An arginine in a loop, just ahead of a helix that begins with phenylalanine and valine, marked the site on this target, a nucleotidyltransferase domain-containing protein from an Ignavibacteriota bacterium. The binder was a 64-residue miniprotein with three helices. All structures and binding effects described here came from computation, not experiment.

Target sequence: MERVAPSDDRTATQSATGKRVPSTREEIAAAIISVAKEIGASKAILFGSFARGTEDRRSDVDVVFVQETEERFVQRPDKALRMLYRLIRGRGIDVLIYTPQEFERMLTSGNFFITRVVREGKTLYES

Starting binder sequence: SESRERVYRLLKNAFKFPSTDEEYRELERKYPEWKRKFAAIRDDEEAAKALLDEIDDYFEAFIQ

Co-folded model of the target and the binder:
């Protein structure tokens, strides 16, 4: 009563139209470090699924920079996003930038998000 | 449009800025209005810029 299972491979049914090779974790980390230096950030923290090691093919790259800046909060990510999108392939990218004073205030007040970023994040750059 | 993309990013991350429970609750009251405006702007760049400026001004008030 032995039946040989089919040896067919289902890979032929994946007809993805995209041909881009996503950046590796090492390339992502290097890009974040490079951008942190370029924008004068004092800290860069990778967080989210990439920091936890649970990322899949659809996961965004999530990063917090701590940067002294006079820019309004809503405008701060623009330059970093442009630079990161040139360096990181095949991923959505999400950037948040806090000043050192904002970052410290959020930590000392027990802000839920920043507390998780510090607890679960991976600090890639600290000047 | 660039303005529409910026509004999208802000809405996606809005609840990552408040530093106190009171700021969080205030944002909870404002957020549905912004979502409705965002849904209505479609291709209107001027409306997108106006909504972007409204959200920017809201967060600037927190920094004060």
């Amino acid at each position: 009563m032995e039946r040989v299972a089919p040896s067919d491979d289902r890979t032929a049914t994946q007809s993805a139209t995209g041909k881009r090779v996503p950046s590796t974790r090492e390339e992502i980390a290097a890009a974040i470090i490079s951008v942190a230096k370029e924008i004068g950030a004092s800290k860069a923290i990778l967080f989210g699924s990439f920091a936890r090691g649970t990322e899949d093919r659809r996961s965004d790259v999530d990063v917090v920079f701590v940067q002294e800046t006079e820019e309004r909060f809503v405008q701060r990510p623009d330059k970093a996003l442009r630079m990161l999108y040139r360096l990181i392939r095949g991923r959505g990218i999400d950037v948040l930038i806090y000043t050192p004073q904002e970052f410290e205030r959020m930590l000392t007040s027990g802000n839920f998000f920043i507390t998780r970023v510090v607890r679960e994040g991976k600090t890639l750059y600290e000047s | 449009s660039e303005s529409r993309e910026r509004v999208y990013r802000l809405l996606k991350n809005a609840f990552k800025f408040p530093s106190t429970d009171e700021e969080y609750r205030e944002l909870e009251r404002k957020y549905p209005e912004w979502k409705r405006k965002f849904a209505a702007i479609r291709d209107d760049e001027e409306a997108a810029k106006a909504l972007l400026d409204e959200i920017d001004d809201y967060f600037e008030a927190f920094i004060q």

At the start, the binder's first helix lay across the target's Phe73, Val74 and Leu96, with Arg6 and Arg9 reaching the target's Asp78. The following loop met the target's Asn111, and acidic residues on the third helix faced the target's Arg72. Each trial made one replacement in the parent, the best design up to that point, and was compared with it.

## Trial 1: position 39

Changing alanine 39 to glutamate was predicted to be beneficial. Neither residue, on the binder's second helix, had a lasting contact with the target, so the contacts did not explain the gain. Glu39 was carried forward.

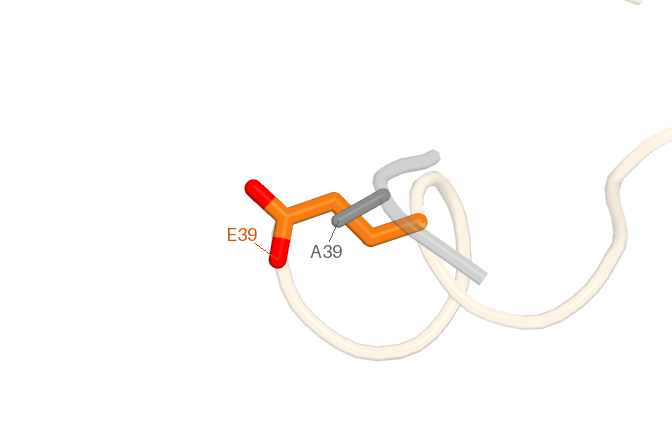
Alanine 39 to glutamate, with the old side chain in gray and the new one in orange; target residues, blue in the close-ups, are too distant to appear here. Dashes in these pictures mark polar contacts in a single prediction; the description keeps to bonds found in a majority of the models.

## Trial 2: position 10

With leucine 10 changed to glutamate, the binder was predicted to bind much more weakly. Leu10, on the first helix, had rested against the target's Phe73 and Val74, whereas the variant could not be placed on the target with confidence. A carboxylate pressed onto these nonpolar side chains would probably lose water without gaining a polar partner. Leu10 stayed.

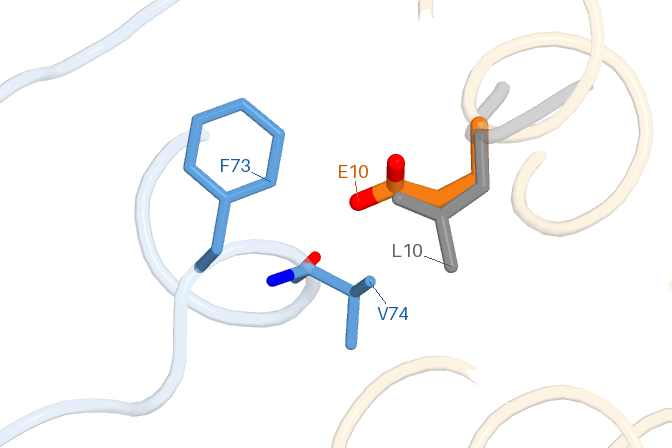
Leucine 10 to glutamate, beside the target's Phe73 and Val74.

## Trial 3: position 24

The replacement of tyrosine 24 with phenylalanine was predicted to be deleterious. Tyr24, on the second helix, lay near the target's Phe112 but made no consistent contact in this parent. Removing its hydroxyl nevertheless left the binding arrangement uncertain, for reasons the contacts did not reveal. The tyrosine was kept.

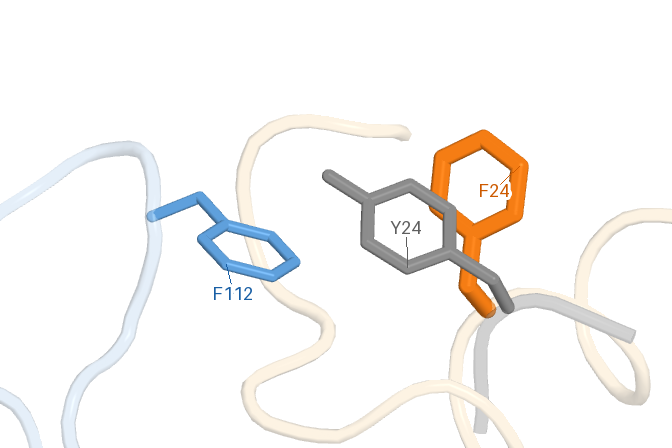
Tyrosine 24 to phenylalanine, with the target's Phe112.

## Trial 4: position 16

The modelled interface deteriorated sharply on changing lysine 16 to glutamate. Near the end of the first helix, Lys16 had formed a salt bridge with the target's Asp94, leaned on Phe113 and hydrogen-bonded through the backbone to Asn111. No reliable complex emerged for the variant. Reversing the charge likely turned attraction to Asp94 into repulsion, while shortening the nonpolar stretch available to Phe113. The replacement was dropped.

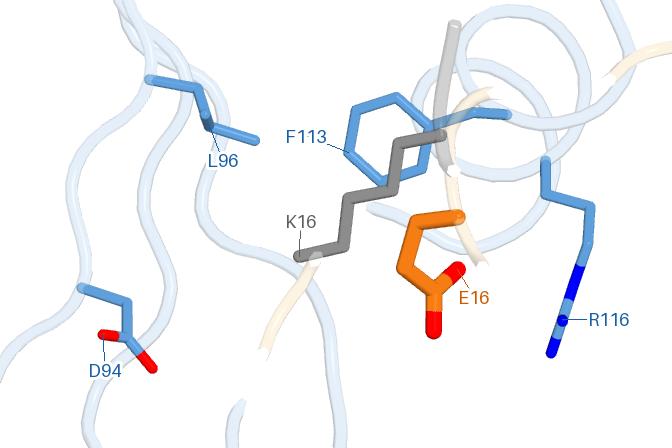
Lysine 16 to glutamate, among the target's Asp94, Leu96, Phe113 and Arg116.

## Trial 5: position 52

Changing leucine 52 to threonine gave a design inferior by the score. Both side chains, on the third helix, touched the target's Val74. The variant even added salt bridges from the binder's Asp53 and Glu60 to the target's Arg72, and a hydrogen bond from the binder's Asp56 to the Val74 backbone. These did not compensate, perhaps because threonine offers less nonpolar surface and suits a helix less well. The parent was unchanged.

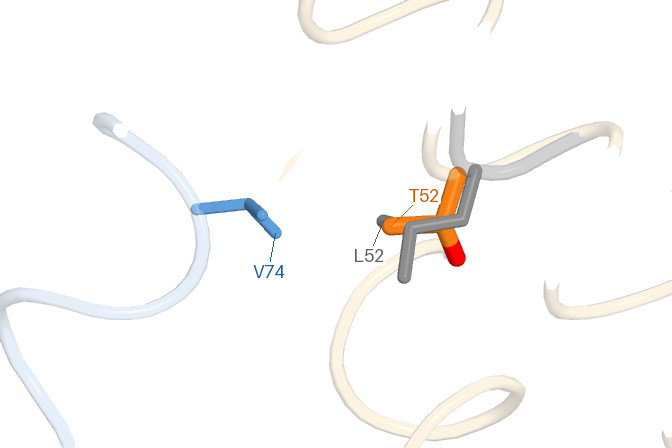
Leucine 52 to threonine, next to the target's Val74.

## Trial 6: position 18

A binder with proline 18 changed to leucine was predicted to bind more weakly. This position, in the loop after the first helix, made a backbone hydrogen bond to the target's Asn111 with either residue. The contacts therefore offered no explanation, although proline's rigid ring may have helped hold the loop in shape. Pro18 was retained.

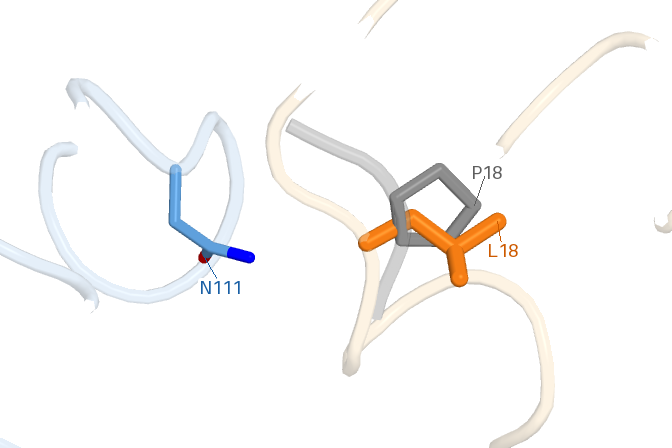
Proline 18 to leucine, with the target's Asn111.

## Trial 7: position 56

Switching aspartate 56 to arginine was predicted to be severely damaging. From the third helix, Asp56 had lain against the target's Arg72 and Val74 and formed a salt bridge with Arg72. The variant had no dependable docked position, plausibly because a bulky positive side chain now confronted another positive charge. The aspartate remained.

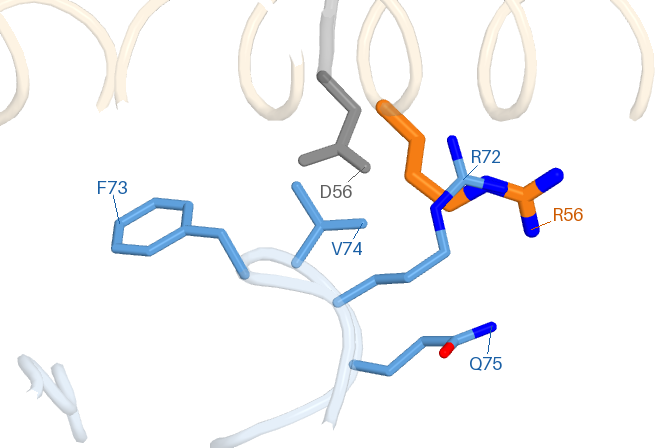
Aspartate 56 to arginine, facing the target's Arg72, Phe73, Val74 and Gln75.

## Trial 8: position 13

When asparagine 13 was changed to glutamate, the modelled interface deteriorated greatly. Asn13, on the first helix, had touched Leu96 on a strand of the target, close to Asp94. With glutamate, the placement of the binder became uncertain. A negative charge probably suited neither the nonpolar leucine nor the acidic neighbor, and the variant was set aside.

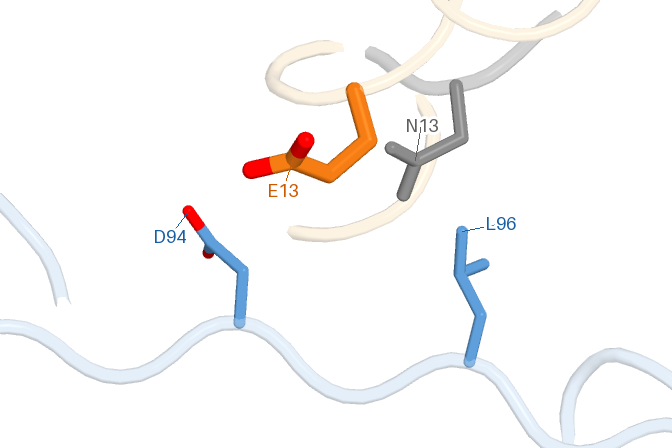
Asparagine 13 to glutamate, near the target's Asp94 and Leu96.

## Trial 9: position 9

Exchanging arginine 9 for lysine was predicted to be deleterious. Arg9, on the first helix, had paired with the target's Asp78 and rested on Leu81, but the lysine variant yielded no trustworthy complex. Positive charge alone appeared insufficient. Arginine reaches farther, and its flat guanidinium group can donate hydrogen bonds in several directions. Arg9 was kept.

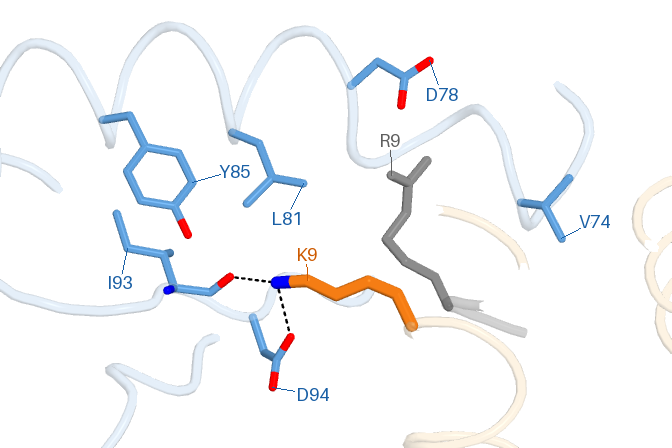
Arginine 9 to lysine, with the target's Val74, Asp78, Leu81, Tyr85, Ile93 and Asp94.

## Trial 10: position 6

With arginine 6 changed to tyrosine, the binder was predicted to bind much more tightly. Early in the first helix, Arg6 had touched the target's Val74 and formed a salt bridge with Asp78. Tyr6 covered both Val74 and Gln75 and hydrogen-bonded to Asp78. Its ring probably provided a better packing surface while its hydroxyl still served the aspartate.

Other contacts shifted too. The binder's Arg9 left the target's Leu81 for Pro77 and gained a hydrogen bond to the Val74 backbone, and the binder's Ile63 reached the target's Met106. The binder's Lys16 lost its salt bridge to Asp94, and its Phe17 lost touch with the target's Tyr98. This variant, carrying Glu39 and Tyr6, became the parent.

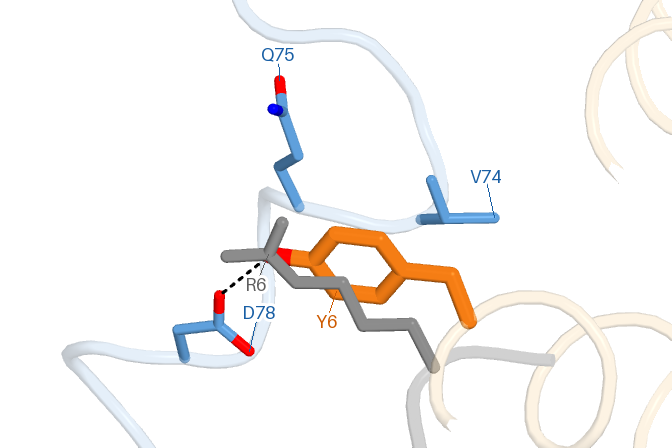
Arginine 6 to tyrosine, beside the target's Val74, Gln75 and Asp78.

## Trial 11: position 17

The change of phenylalanine 17 to isoleucine was inferior by the score. At the end of the first helix, both residues met the target's Phe73, but the backbone hydrogen bond from this position to Asn111 disappeared. The binder's Lys16 and Ser19 also let go of Asn111. New links formed from the Lys16 backbone to the target's Tyr98 and from the binder's Glu23 to the target's Arg105, without making up the difference. The smaller, branched side chain may have shifted the adjoining loop away from Asn111. Phe17 stayed.

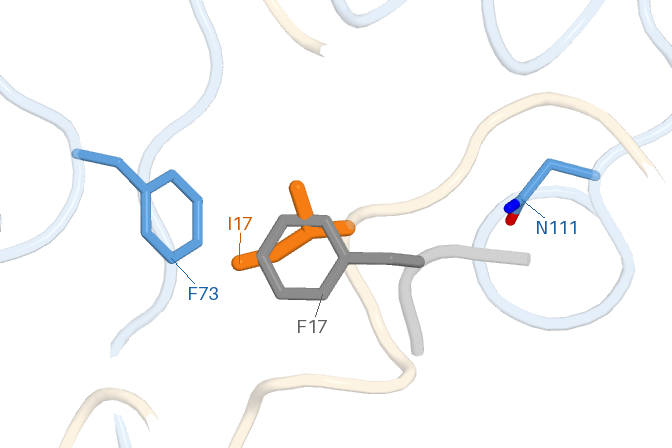
Phenylalanine 17 to isoleucine, with the target's Phe73 and Asn111.

## Trial 12: position 1

Changing serine 1 to asparagine was predicted to be neutral. Neither polar residue at the binder's amino terminus engaged the target persistently, which fitted the lack of effect. The parent kept its serine.

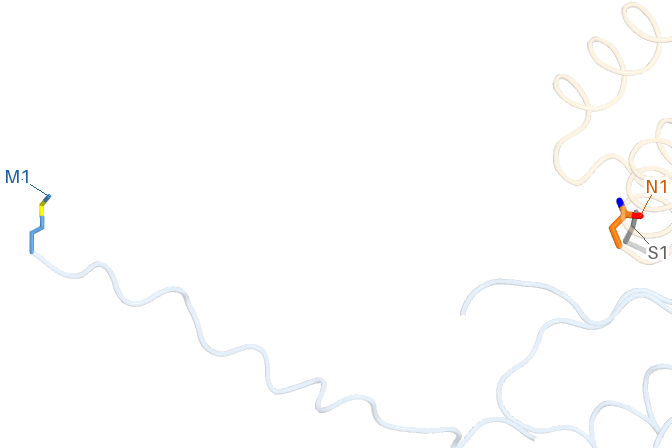
Serine 1 to asparagine, with the target's Met1.

## Trial 13: position 4

Replacing arginine 4 with lysine was predicted to be tolerated, with essentially no change. The same exchange had been unfavorable at position 9, but this first-helix position had no regular partner on the target with either side chain. Arg4 was left in place.

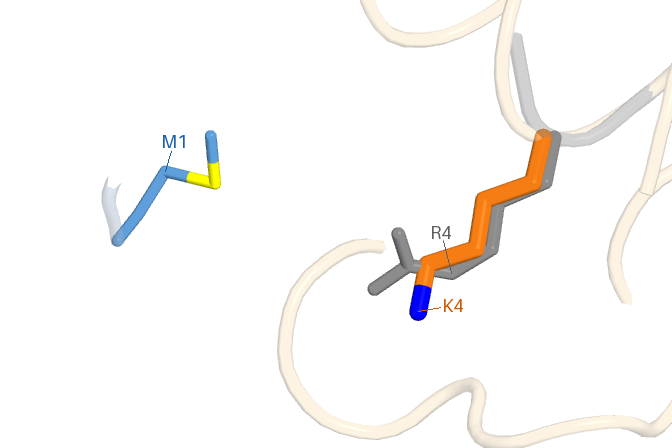
Arginine 4 to lysine, with the target's Met1.

## Trial 14: position 63

The modelled interface was about as good after changing isoleucine 63 to valine. At the end of the third helix, Ile63 had touched the target's Phe73, Glu102 and Met106, while the shorter valine reached only Glu102. Isoleucine's contacts with Phe73 and Met106 thus seemed to contribute little. Valine was not adopted.

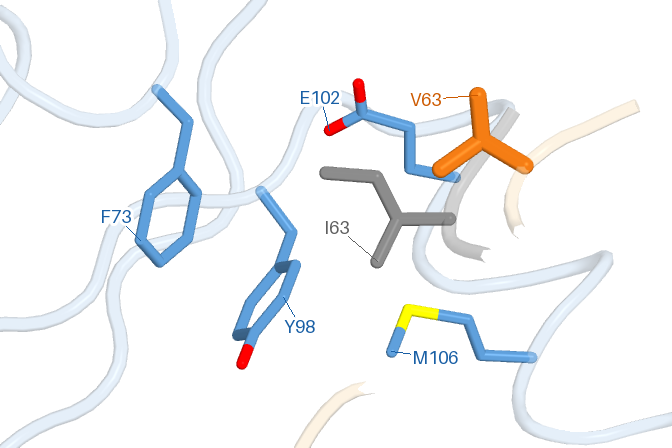
Isoleucine 63 to valine, among the target's Phe73, Tyr98, Glu102 and Met106.

## Trial 15: position 9

Changing arginine 9 to glutamine was predicted to be highly damaging. In this parent, Arg9 had lain against the target's Val74 and Pro77, hydrogen-bonded to the Val74 backbone and formed a salt bridge with Asp78. Gln9 held no stable contact, and the binder's Ile63 also parted from the target's Met106. Together with the lysine result, this suggested that the site needed arginine's reach and hydrogen-bonding geometry as well as its charge. Arg9 was again retained.

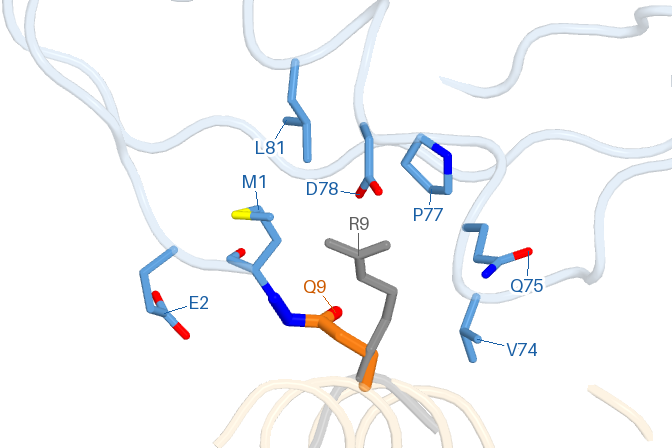
Arginine 9 to glutamine, with the target's Val74, Gln75, Pro77, Asp78 and Leu81, along with Met1 and Glu2.

## Trial 16: position 13

The modelled interface improved on changing asparagine 13 to tryptophan. Where Asn13 had touched only the target's Leu96, Trp13 spread across Phe73, Val74, Pro77 and Leu96 and hydrogen-bonded to Asp94. The indole seemed well matched to this spot, filling a nonpolar space and offering an NH donor to the aspartate that had probably repelled glutamate.

Elsewhere, the backbone of the binder's Ile63 gained a hydrogen bond to the target's Arg105. The binder's Arg9 and Leu52 lost their contacts with the target's Pro77 and Val74, respectively. Trp13 joined Glu39 and Tyr6 in the parent.

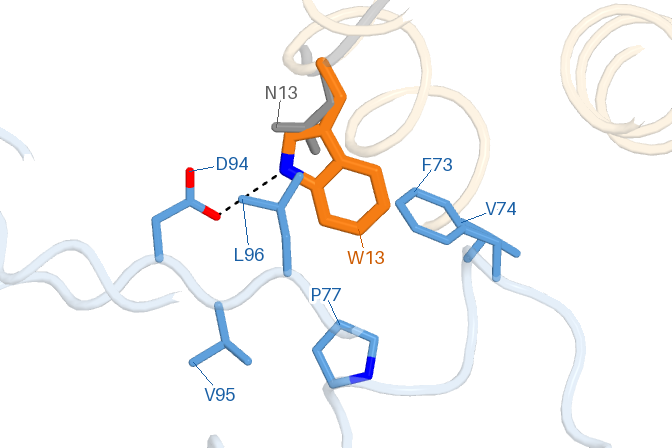
Asparagine 13 to tryptophan, among the target's Phe73, Val74, Pro77, Asp94, Val95 and Leu96.

## Trial 17: position 19

A binder with serine 19 changed to phenylalanine was predicted to bind far more weakly. Ser19, in the loop after the first helix, had nestled against the target's Asn111 and hydrogen-bonded to it. The variant could not be docked with confidence. Phenylalanine lacks the hydroxyl and was probably too large for this close meeting of loops. The serine stayed.

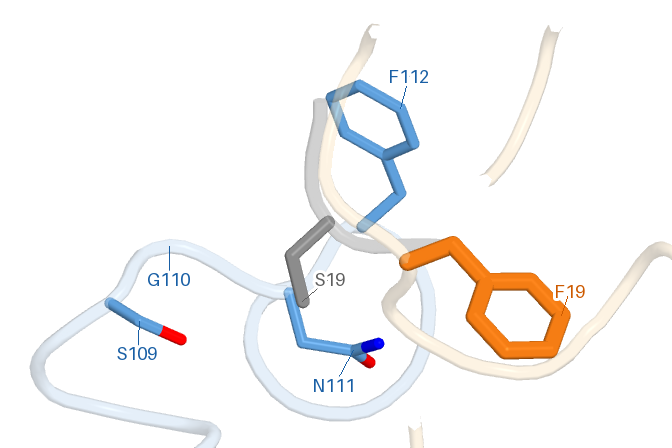
Serine 19 to phenylalanine, with the variant laid onto the parent's pose beside the target's Ser109, Gly110, Asn111 and Phe112.

## Trial 18: position 63

Changing isoleucine 63 to leucine was predicted to be advantageous. Ile63 had touched the target's Phe73 and Met106, with a backbone hydrogen bond to Arg105. Leu63 gave up that bond but kept the packing and extended it to Tyr98 and Glu102. The binder's Glu60 also settled against the target's Arg72 and hydrogen-bonded to the Phe73 backbone.

Since valine and isoleucine had fared alike in an earlier parent, shape probably mattered more than size. Both branch next to the backbone, whereas leucine branches farther out and may have fitted this hollow better. Leu63 was carried forward.

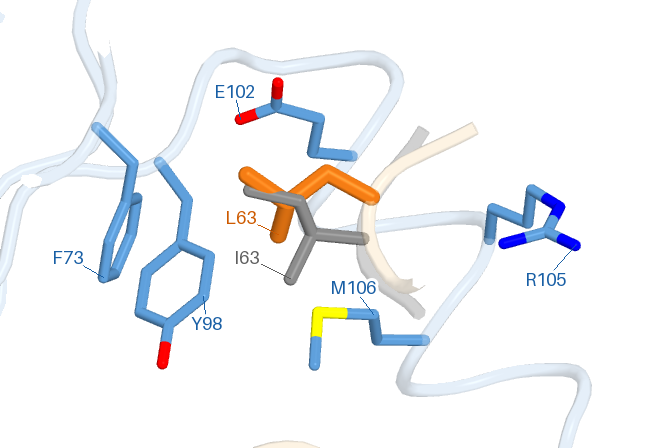
Isoleucine 63 to leucine, among the target's Phe73, Tyr98, Glu102, Arg105 and Met106.

## Trial 19: position 15

The replacement of phenylalanine 15 with leucine was inferior by the score. Neither side chain on the first helix made a sustained contact with the target, so the interface did not account for the loss. The ring may have supported the binder's own fold. Phe15 was kept.

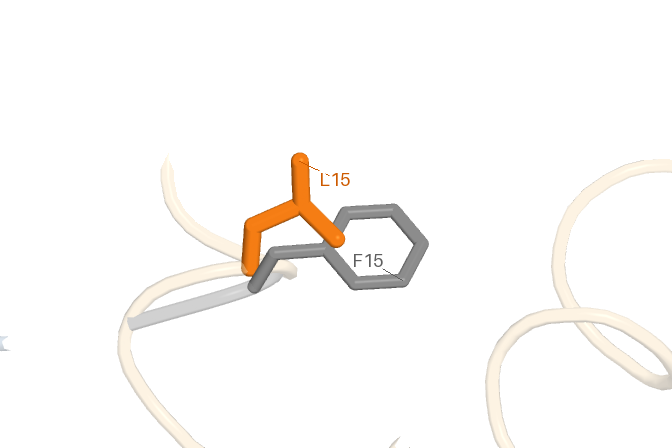
Phenylalanine 15 to leucine, with no target residue near enough to be drawn.

## The resulting design

The best design came from trial 18 and combined arginine 6 to tyrosine, asparagine 13 to tryptophan, alanine 39 to glutamate and isoleucine 63 to leucine. It was far superior to the start by the score, and its interface was modelled with confidence.

Final binder sequence: SESREYVYRLLKWAFKFPSTDEEYRELERKYPEWKRKFEAIRDDEEAAKALLDEIDDYFEAFLQ

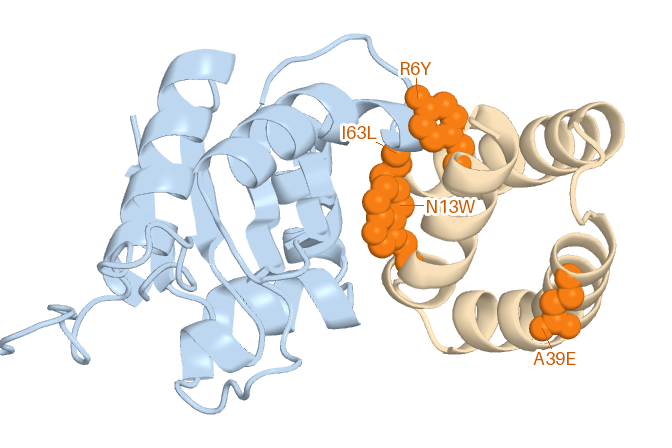
The whole final complex, with the target in pale blue, the binder in pale orange and the side chains that differ from the start as orange spheres.

## What the predictions favored

The predictions favored nonpolar cover for the target's Phe73, Val74 and Leu96, supplied by the binder's Leu10, Trp13 and Phe17, with Leu63 extending it toward Tyr98 and Met106. Beside the target's aspartates, they favored rings that could both pack and donate a hydrogen bond: Tyr6 for Asp78 and Trp13 for Asp94. Position 9, also facing Asp78, did best with arginine.

Around that center, they favored lysine over glutamate at binder position 16, by the target's Phe113, and an acidic residue at position 56, opposite the target's Arg72. The loop meeting the target's Asn111 fared better with its rigid Pro18 and small, polar Ser19.

The changes to avoid were acids at binder positions 10, 13 and 16, a positive charge at 56, bulk at 19 and shorter side chains at 9. Extra salt bridges did not ensure a predicted gain when they came with a smaller side chain at 17 or 52. Positions 1 and 4 tolerated conservative replacements, but those at Phe15 and Tyr24 were predicted to be deleterious, so a lack of target contacts did not make a residue safe to change.